The starting design is a 65-residue minibinder that lies against its target, an HD domain-containing protein from Acidobacteriota, mainly through its first, third and fourth helices.

Target: MLRAIASICYSEHTPAMNYDLNFEYLIARLRPQLDEPQIAKVQHAYEVAQTAHSGQTRDEGTPYIVHPVRVAVSLVDELGLYSPTLVCSALLHDVIEDSDVTREDIERMFDEEIAEVVWLLTKLEEVSLREYLGRIEAAAHTGAPIVKLCDRLDNMRSV

Starting design: MSDKEIEKEIISSLFNDEGDPFGEKIAEEMAEEEEDEDKREVYFLAALAYRMKKDGKLKKFIKKR

The predicted pose of the binder on its target:
Amino acid sequence: MLRAIASICYSEHTPAMNYDLNFEYLIARLRPQLDEPQIAKVQHAYEVAQTAHSGQTRDEGTPYIVHPVRVAVSLVDELGLYSPTLVCSALLHDVIEDSDVTREDIERMFDEEIAEVVWLLTKLEEVSLREYLGRIEAAAHTGAPIVKLCDRLDNMRSV
Amino acid sequence: MSDKEIEKEIISSLFNDEGDPFGEKIAEEMAEEEEDEDKREVYFLAALAYRMKKDGKLKKFIKKR
Repeated sequence: MLRAIASICYSEHTPAMNYDLNFEYLIARLRPQLDEPQIAKVQHAYEVAQTAHSGQTRDEGTPYIVHPVRVAVSLVDELGLYSPTLVCSALLHDVIEDSDVTREDIERMFDEEIAEVVWLLTKLEEVSLREYLGRIEAAAHTGAPIVKLCDRLDNMRSV
Repeated sequence: MSDKEIEKEIISSLFNDEGDPFGEKIAEEMAEEEEDEDKREVYFLAALAYRMKKDGKLKKFIKKR
């Protein structure tokens, strides 16, 4: 898996591109499934997330943007879910928490469905465990529970 | 059970067609018995995801548009 990505990207050529290579992989996986406007939407979500997380790092020292991209890849590669709504929501899921971007900004830039998922995931961090469990279960008409599952799995994988 | 073993069980359970030992009921039971809050949350989310799959709610996310 990572070995295949490394083979495609050839590490000695592009050290500054290592984290963009994960996004290029995501796009390559989506392109057979999505039309050009949908691909452009995903690219826009990545650009917004990349800007929002600029200069932020995870505890292990990697750029923060690597996490949302891995969550989106997990939706596609492990769960077979190609929805642009889910993929964009995964890319954007920490943007409200970690930047000045608002729910209204996401609605304007994308749509209400994506904004609702991102907003819901953000609000879940502000409530008690009991309220969290009720809210995430009630959100099963959206993709929020699936995005959150992939988010938690990526956190466990990151040691 | 290690974190990587938990991950494999969850993914296998959600999308394996060969009879799923990890299904919604098992994930709920594991969530109820797990003392680690992070693992408990993962088991709860897994149970919910499995229910969404059984209810057909994930199919709309597989299709384009």

The binder's first helix runs past the target's E78, L79, M156 and R157. Its third helix covers a largely hydrophobic stretch around the target's I136, P145 and L149, flanked by salt bridges to E137 and R152. Its fourth sets F61 against the target's loops at Y82 and G143.

All structures here are computed, and each statement about binding is a prediction from a modeled interface, not a measurement. Each mutant is built on the working design, the best so far, and compared with it. Mutated positions are always the binder's.

## Position 15

What does F to Q at position 15, in the first helix, do? The mutant scores above the starting design. The phenylalanine rested on the target's L79, whereas the glutamine hydrogen-bonds to the backbone of neighboring E78. An amide may suit this spot because it can pair with an exposed backbone group, which a phenyl ring cannot. Q15 enters the working design.

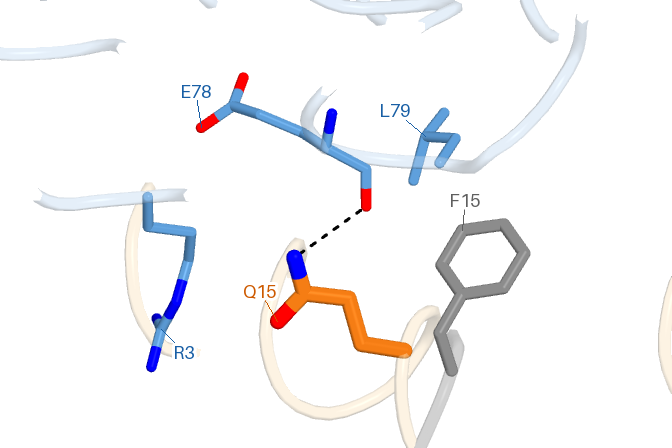
F to Q at position 15 near the target's E78 and L79, with the old side chain gray, the new one orange and target residues blue. Throughout, dashed lines are the polar contacts of just the one model drawn; the text goes by what most predictions agree on, which may be fewer bonds.

## Position 41

Does E to Q at position 41, in the third helix, matter? It is predicted to be neutral and is not kept. The glutamate touched the target's L133 and formed a salt bridge with R152; the glutamine leans on L129 instead. That bridge seems dispensable, perhaps because the binder's D38 also pairs with R152.

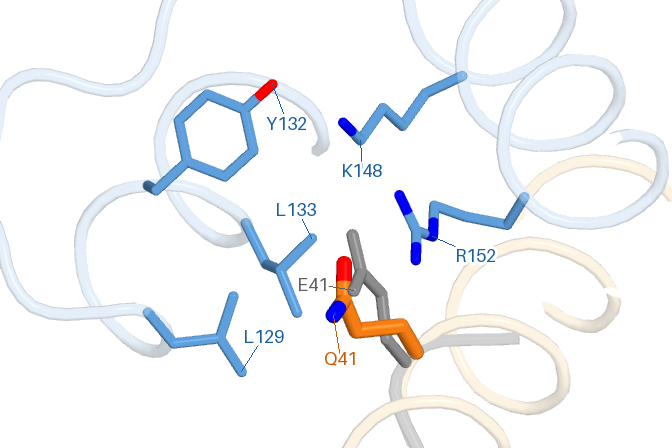
E to Q at position 41, with the target's L129, L133 and R152.

## Positions 4 and 42

What about K to W at position 4 with V to L at position 42? This mutant is predicted to bind more weakly. Neither residue at position 4 keeps in touch with the target. The leucine adds the target's L153 to the valine's contact with M156, but the binder's I6 and I10 lose those same partners. Crowding is plausible, though neither mutation is isolated.

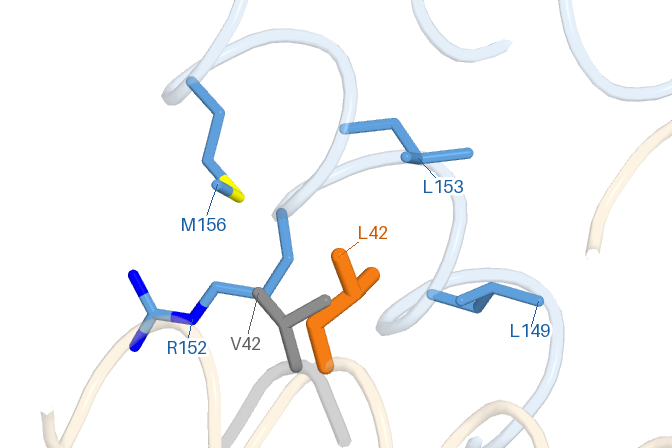
V to L at position 42, with the target's L153 and M156.

## Position 3

How does D to K at position 3, early in the first helix, fare? It scores below the working design. Both side chains lie against the target's M156, and the small rearrangements along the binder's third helix offer no clear explanation.

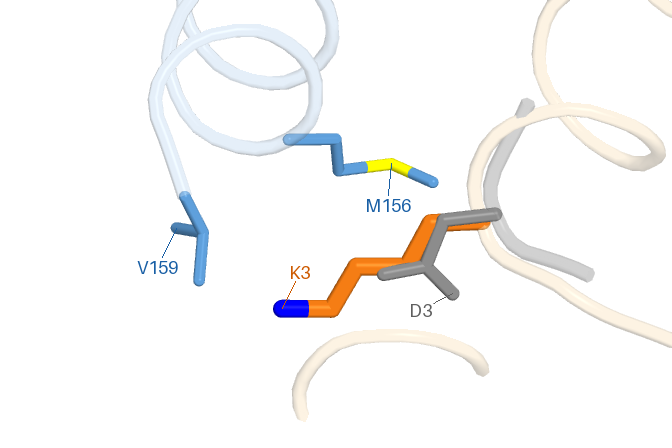
D to K at position 3, with the target's M156 and V159.

## Positions 14 and 48

What follows from L to V at position 14 and L to N at position 48? The pair is predicted to be deleterious. The shorter V14 only grazes the target's L79, N48 trades the target's E137 and P145 for I136, and the whole binder shifts. Both mutations remove hydrophobic surface, so either could be responsible.

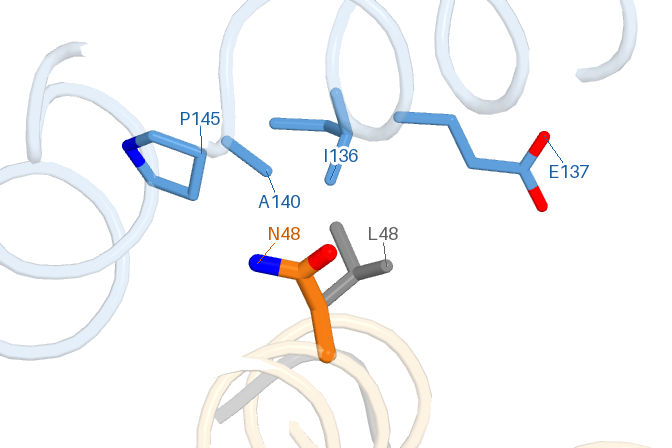
L to N at position 48, with the target's I136, E137 and P145.

## Positions 10 and 42

Suppose I to V at position 10 accompanies V to L at position 42? The mutant scores below the working design. V10 keeps the target's L149 but lets go of L153, which L42 now reaches. Shrinking one side chain while enlarging its neighbor apparently makes an uneven trade, though their effects cannot be separated.

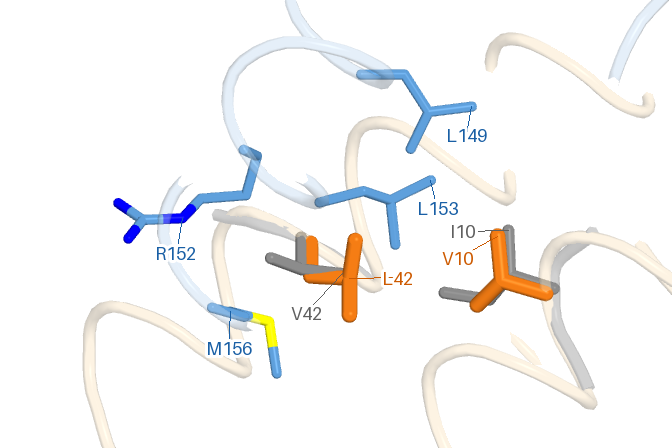
I to V at position 10 and V to L at position 42, with the target's L149, L153 and M156.

## Position 8

Will K to E at position 8, in the first helix, register? The charge reversal is predicted to be neutral. Neither side chain makes lasting contact with the target, which probably explains the indifference. K8 stays.

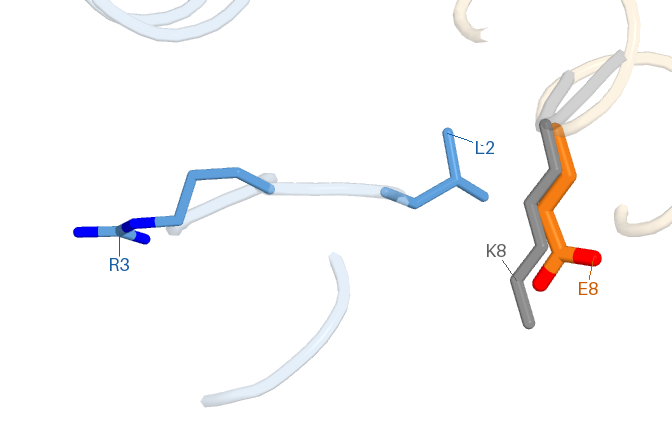
K to E at position 8, with the target's L2 and R3.

## Position 52

And M to F at position 52, in the third helix? The mutant is predicted to bind much more weakly. Methionine fits against the target's A140, P145 and I146; phenylalanine misses P145, and the binder's I6 and I10 lose contacts too. A flexible chain probably follows this surface better than a rigid ring.

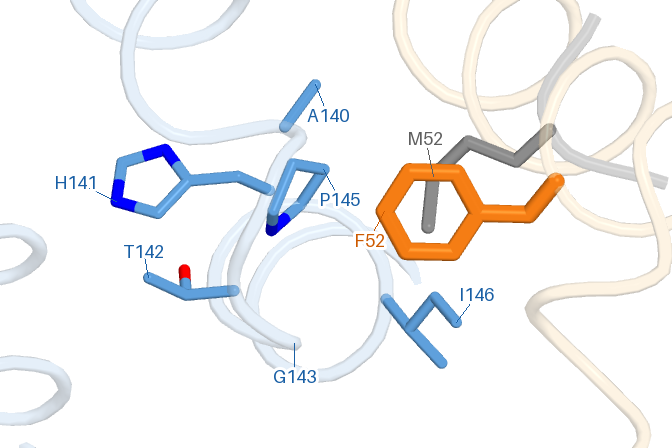
M to F at position 52, with the target's A140, P145 and I146.

## Position 61

What comes of F to N at position 61, in the fourth helix? It scores far below the working design. The ring nestled among the target's L81, S83, L86, T142 and G143, while its backbone hydrogen-bonded to Y82 and S83. Asparagine merely brushes those last two, and the binder's K60 loses its bond to the target's H141 backbone. The ring likely holds this whole segment in place.

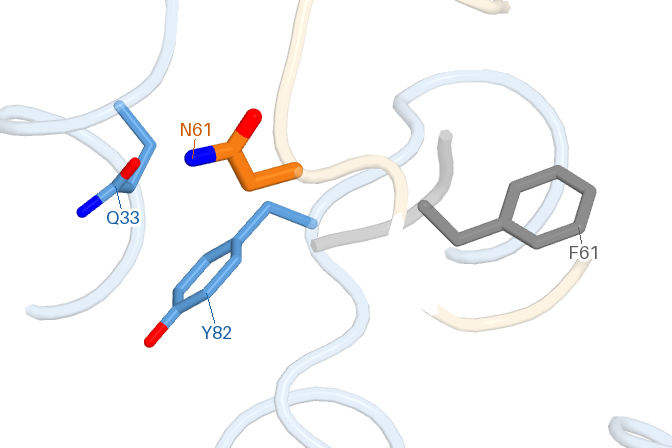
F to N at position 61 near the target's Q33 and Y82, with the old binder superimposed on the new pose.

## Position 49

How does the interface respond to A to M at position 49, in the third helix? The mutation is predicted to be strongly deleterious. Alanine hardly reaches the target's I146 and L149. Methionine presses on both, but the binder's I10 loses the target's L149 and L153. The added bulk seems to displace existing packing.

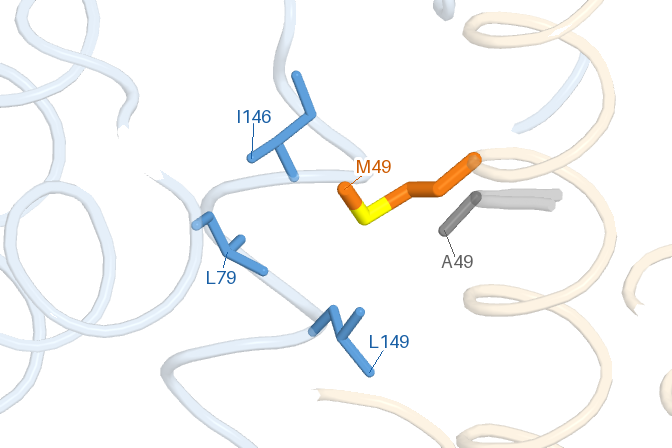
A to M at position 49, with the target's L79, I146 and L149.

## Positions 49 and 63

What if A to K at position 49 comes with K to Y at position 63? This mutant scores far below the working design. Y63, in the binder's tail, gains a contact with the target's Y82. K49 pushes against the target's I146 and L149, while the binder's I10 loses L149 and Q15 loses its hydrogen bond. Given the methionine result, a long, charged chain at 49 is the likelier cause.

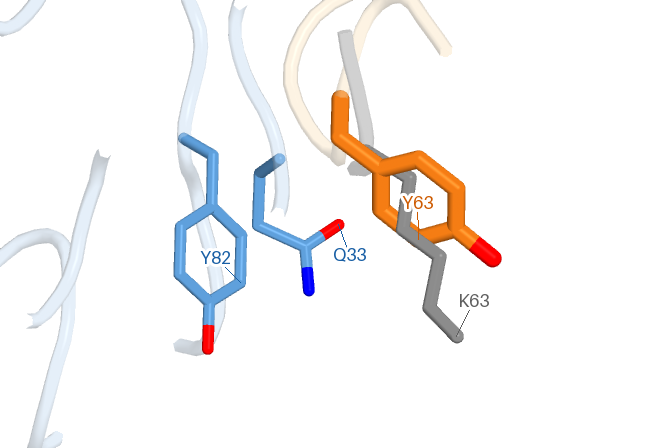
K to Y at position 63, with the target's Q33 and Y82.

## Positions 4 and 28

Where do K to R at position 4 and E to R at position 28 lead? The mutant is predicted to bind more tightly. R4, like the lysine, has no stable partner on the target. R28 reaches from the second helix to form a salt bridge with the target's E137, which the binder's R51 gives up. Replacing an acid with a base near E137 makes chemical sense, but the pair shares the credit, and both join the working design.

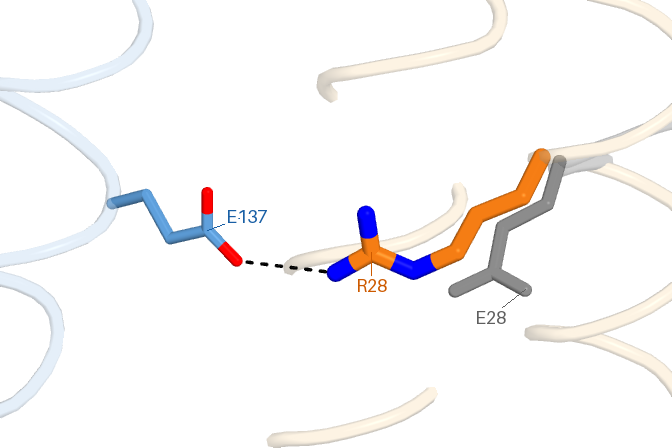
E to R at position 28, with the target's E137.

## Position 42

What is the effect of V to E at position 42? Binding is predicted to be much weaker. The valine's contact with the target's M156 disappears, as does that of the binder's I6, and the glutamate only skims the target's L149 and L153. A carboxylate is probably costly among these nonpolar side chains.

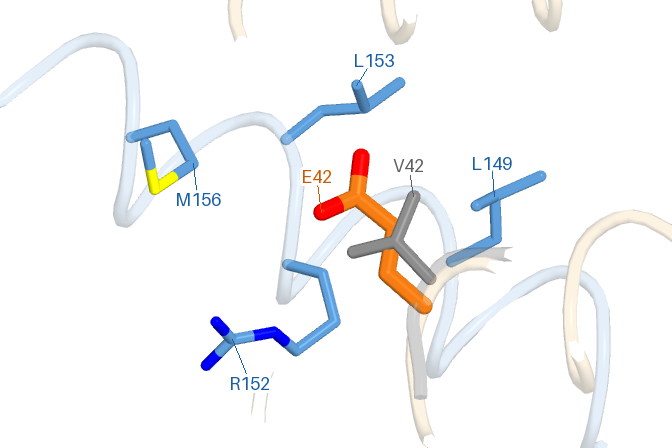
V to E at position 42, with the target's L149, L153 and M156.

## Positions 7 and 48

How do E to A at position 7 and L to V at position 48 work out? Together they are predicted to be beneficial. Alanine gives up a salt bridge with the target's R157 and a contact with L153, but removes a negative charge beside the target's E78. It still touches R157, whose backbone now takes a hydrogen bond from the binder's R4. V48 retains the leucine's contacts with the target's E137 and P145. Relieved repulsion may contribute, though neither mutation is tested alone. Both are carried forward.

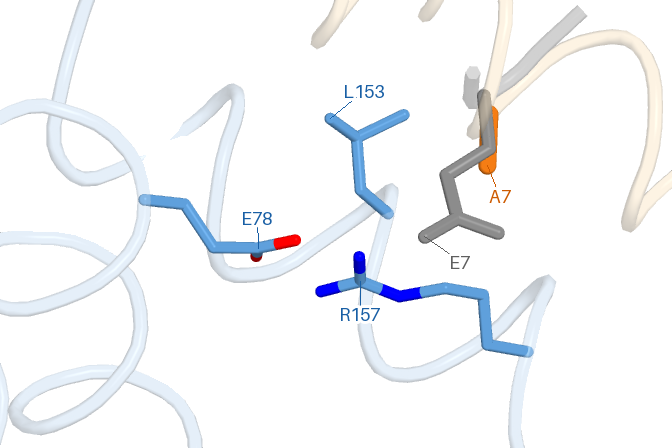
E to A at position 7, with the target's E78, L153 and R157.

## Position 38

Does D to E at position 38, in the third helix, make a difference? The mutant scores level with the working design, so D38 remains. The longer acid loses the salt bridge to the target's R152 and only brushes R152, N155 and M156. The binder's E41 may be partner enough for that arginine.

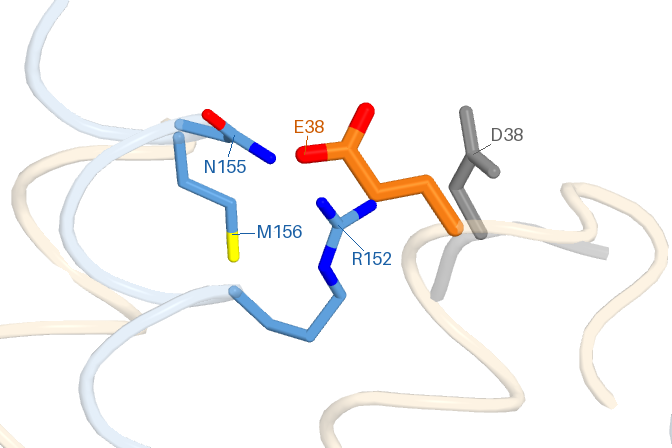
D to E at position 38, with the target's R152, N155 and M156.

## Positions 6 and 42

What happens with I to Y at position 6 and V to F at position 42? The mutant scores below the working design. Y6 loses the target's M156, while F42 spreads across L149, R152, L153 and M156. The binder's R4 loses its hydrogen bond and A7 leaves the target's R157. The rings may be pushing the first helix aside, though neither can be blamed alone.

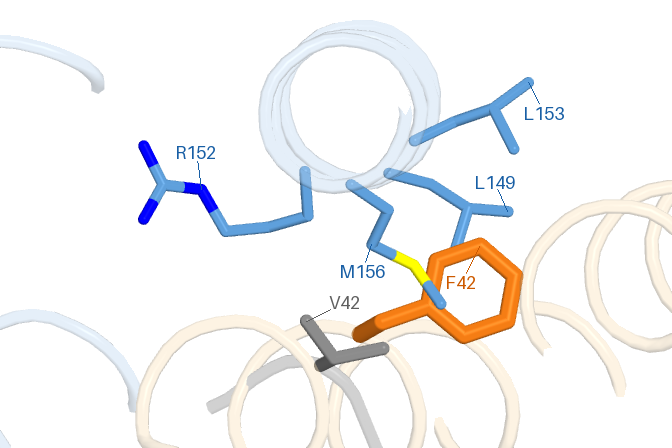
V to F at position 42, with the target's L149, R152, L153 and M156.

## Position 41 again

What does E to Q at position 41 do in the present working design? It is again predicted to be neutral, and E41 stays. The glutamine keeps the contacts with the target's L129, L133 and R152, losing only the salt bridge, so the charge appears optional.

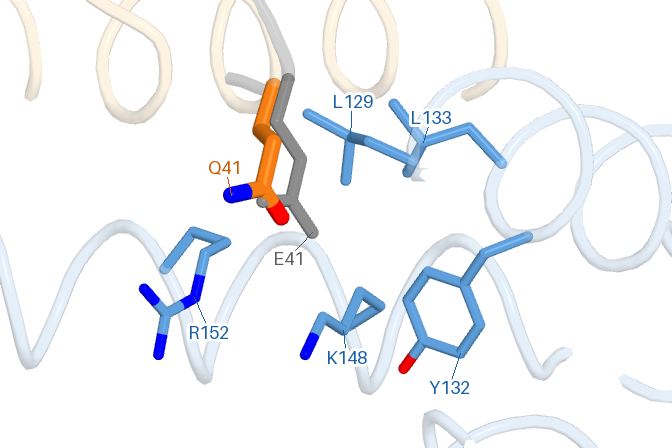
E to Q at position 41, with the target's L129, L133 and R152.

## Positions 3 and 62

How about D to K at position 3 with I to V at position 62? The pair scores about the same as the working design and is not adopted. K3 still meets the target's M156, and V62, like the isoleucine, sits only loosely by the target's G80 and L81. The contacts do not reveal why K3 scores lower earlier but not here.

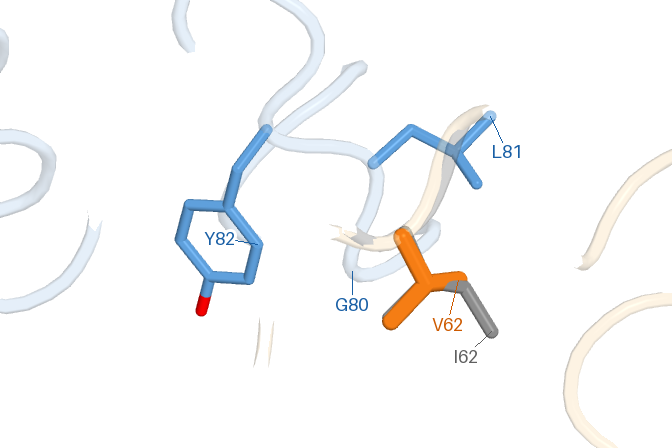
I to V at position 62, with the target's G80, L81 and Y82.

## Position 45

What does L to Q at position 45, midway along the third helix, bring? It is predicted to be deleterious. Glutamine keeps the target's K148 and L149 but loses L133, and the binder's I10 slips off the target's L153. An amide is probably a poor substitute for leucine on this oily surface.

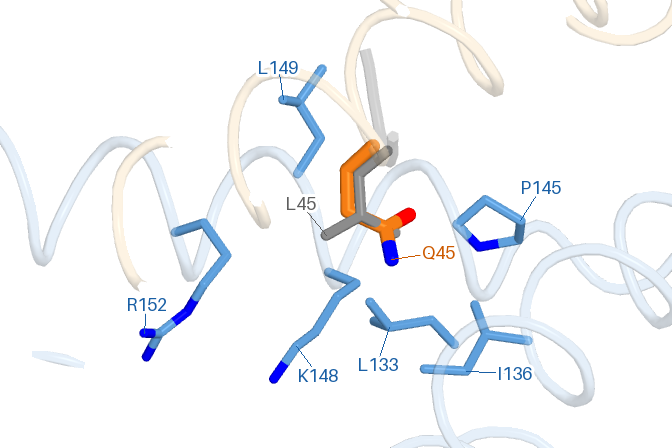
L to Q at position 45, with the target's L133, K148 and L149.

## What the target wants

The best design overall carries R4, A7, Q15, R28 and V48. It scores far above the starting design, and its interface is predicted with confidence.

Final design: MSDREIAKEIISSLQNDEGDPFGEKIAREMAEEEEDEDKREVYFLAAVAYRMKKDGKLKKFIKKR

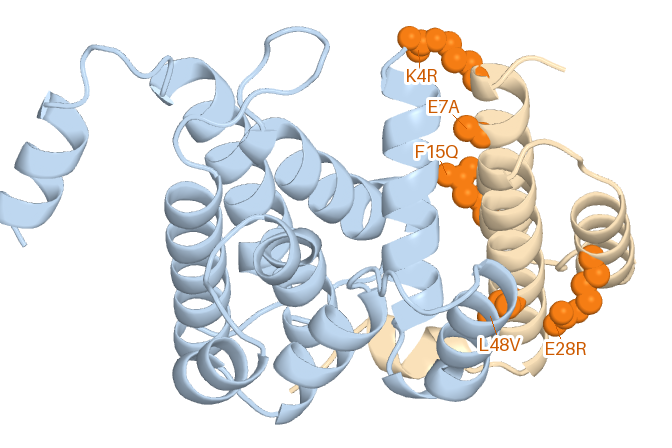
The final complex, with the target pale blue, the binder pale orange and side chains that differ from the start as orange spheres.

The predictions favor a closely fitted hydrophobic center. On the binder, that means aromatic F61 in the target's loops, flexible M52 against P145 and I146, nonpolar L45 by L149, compact V42 by M156, and small A49. The binder's I6, I10, L14 and V48 extend this surface, though they are mutated only in pairs.

At the edges, the predictions favor an amide at position 15 for the target's E78 backbone. With less certainty, they favor arginine at 28 for the target's E137, arginine at 4 for its R157 backbone, and a small uncharged residue at 7. Either salt bridge to the target's R152 appears expendable on its own, and position 8 tolerates either charge.

The predictions disfavor long side chains at 49, a rigid ring at 52, an acid at 42, and polar replacements at 45 or 61. Enlarging position 42 never pays in the combinations tried, even though the larger side chains touch more of the target.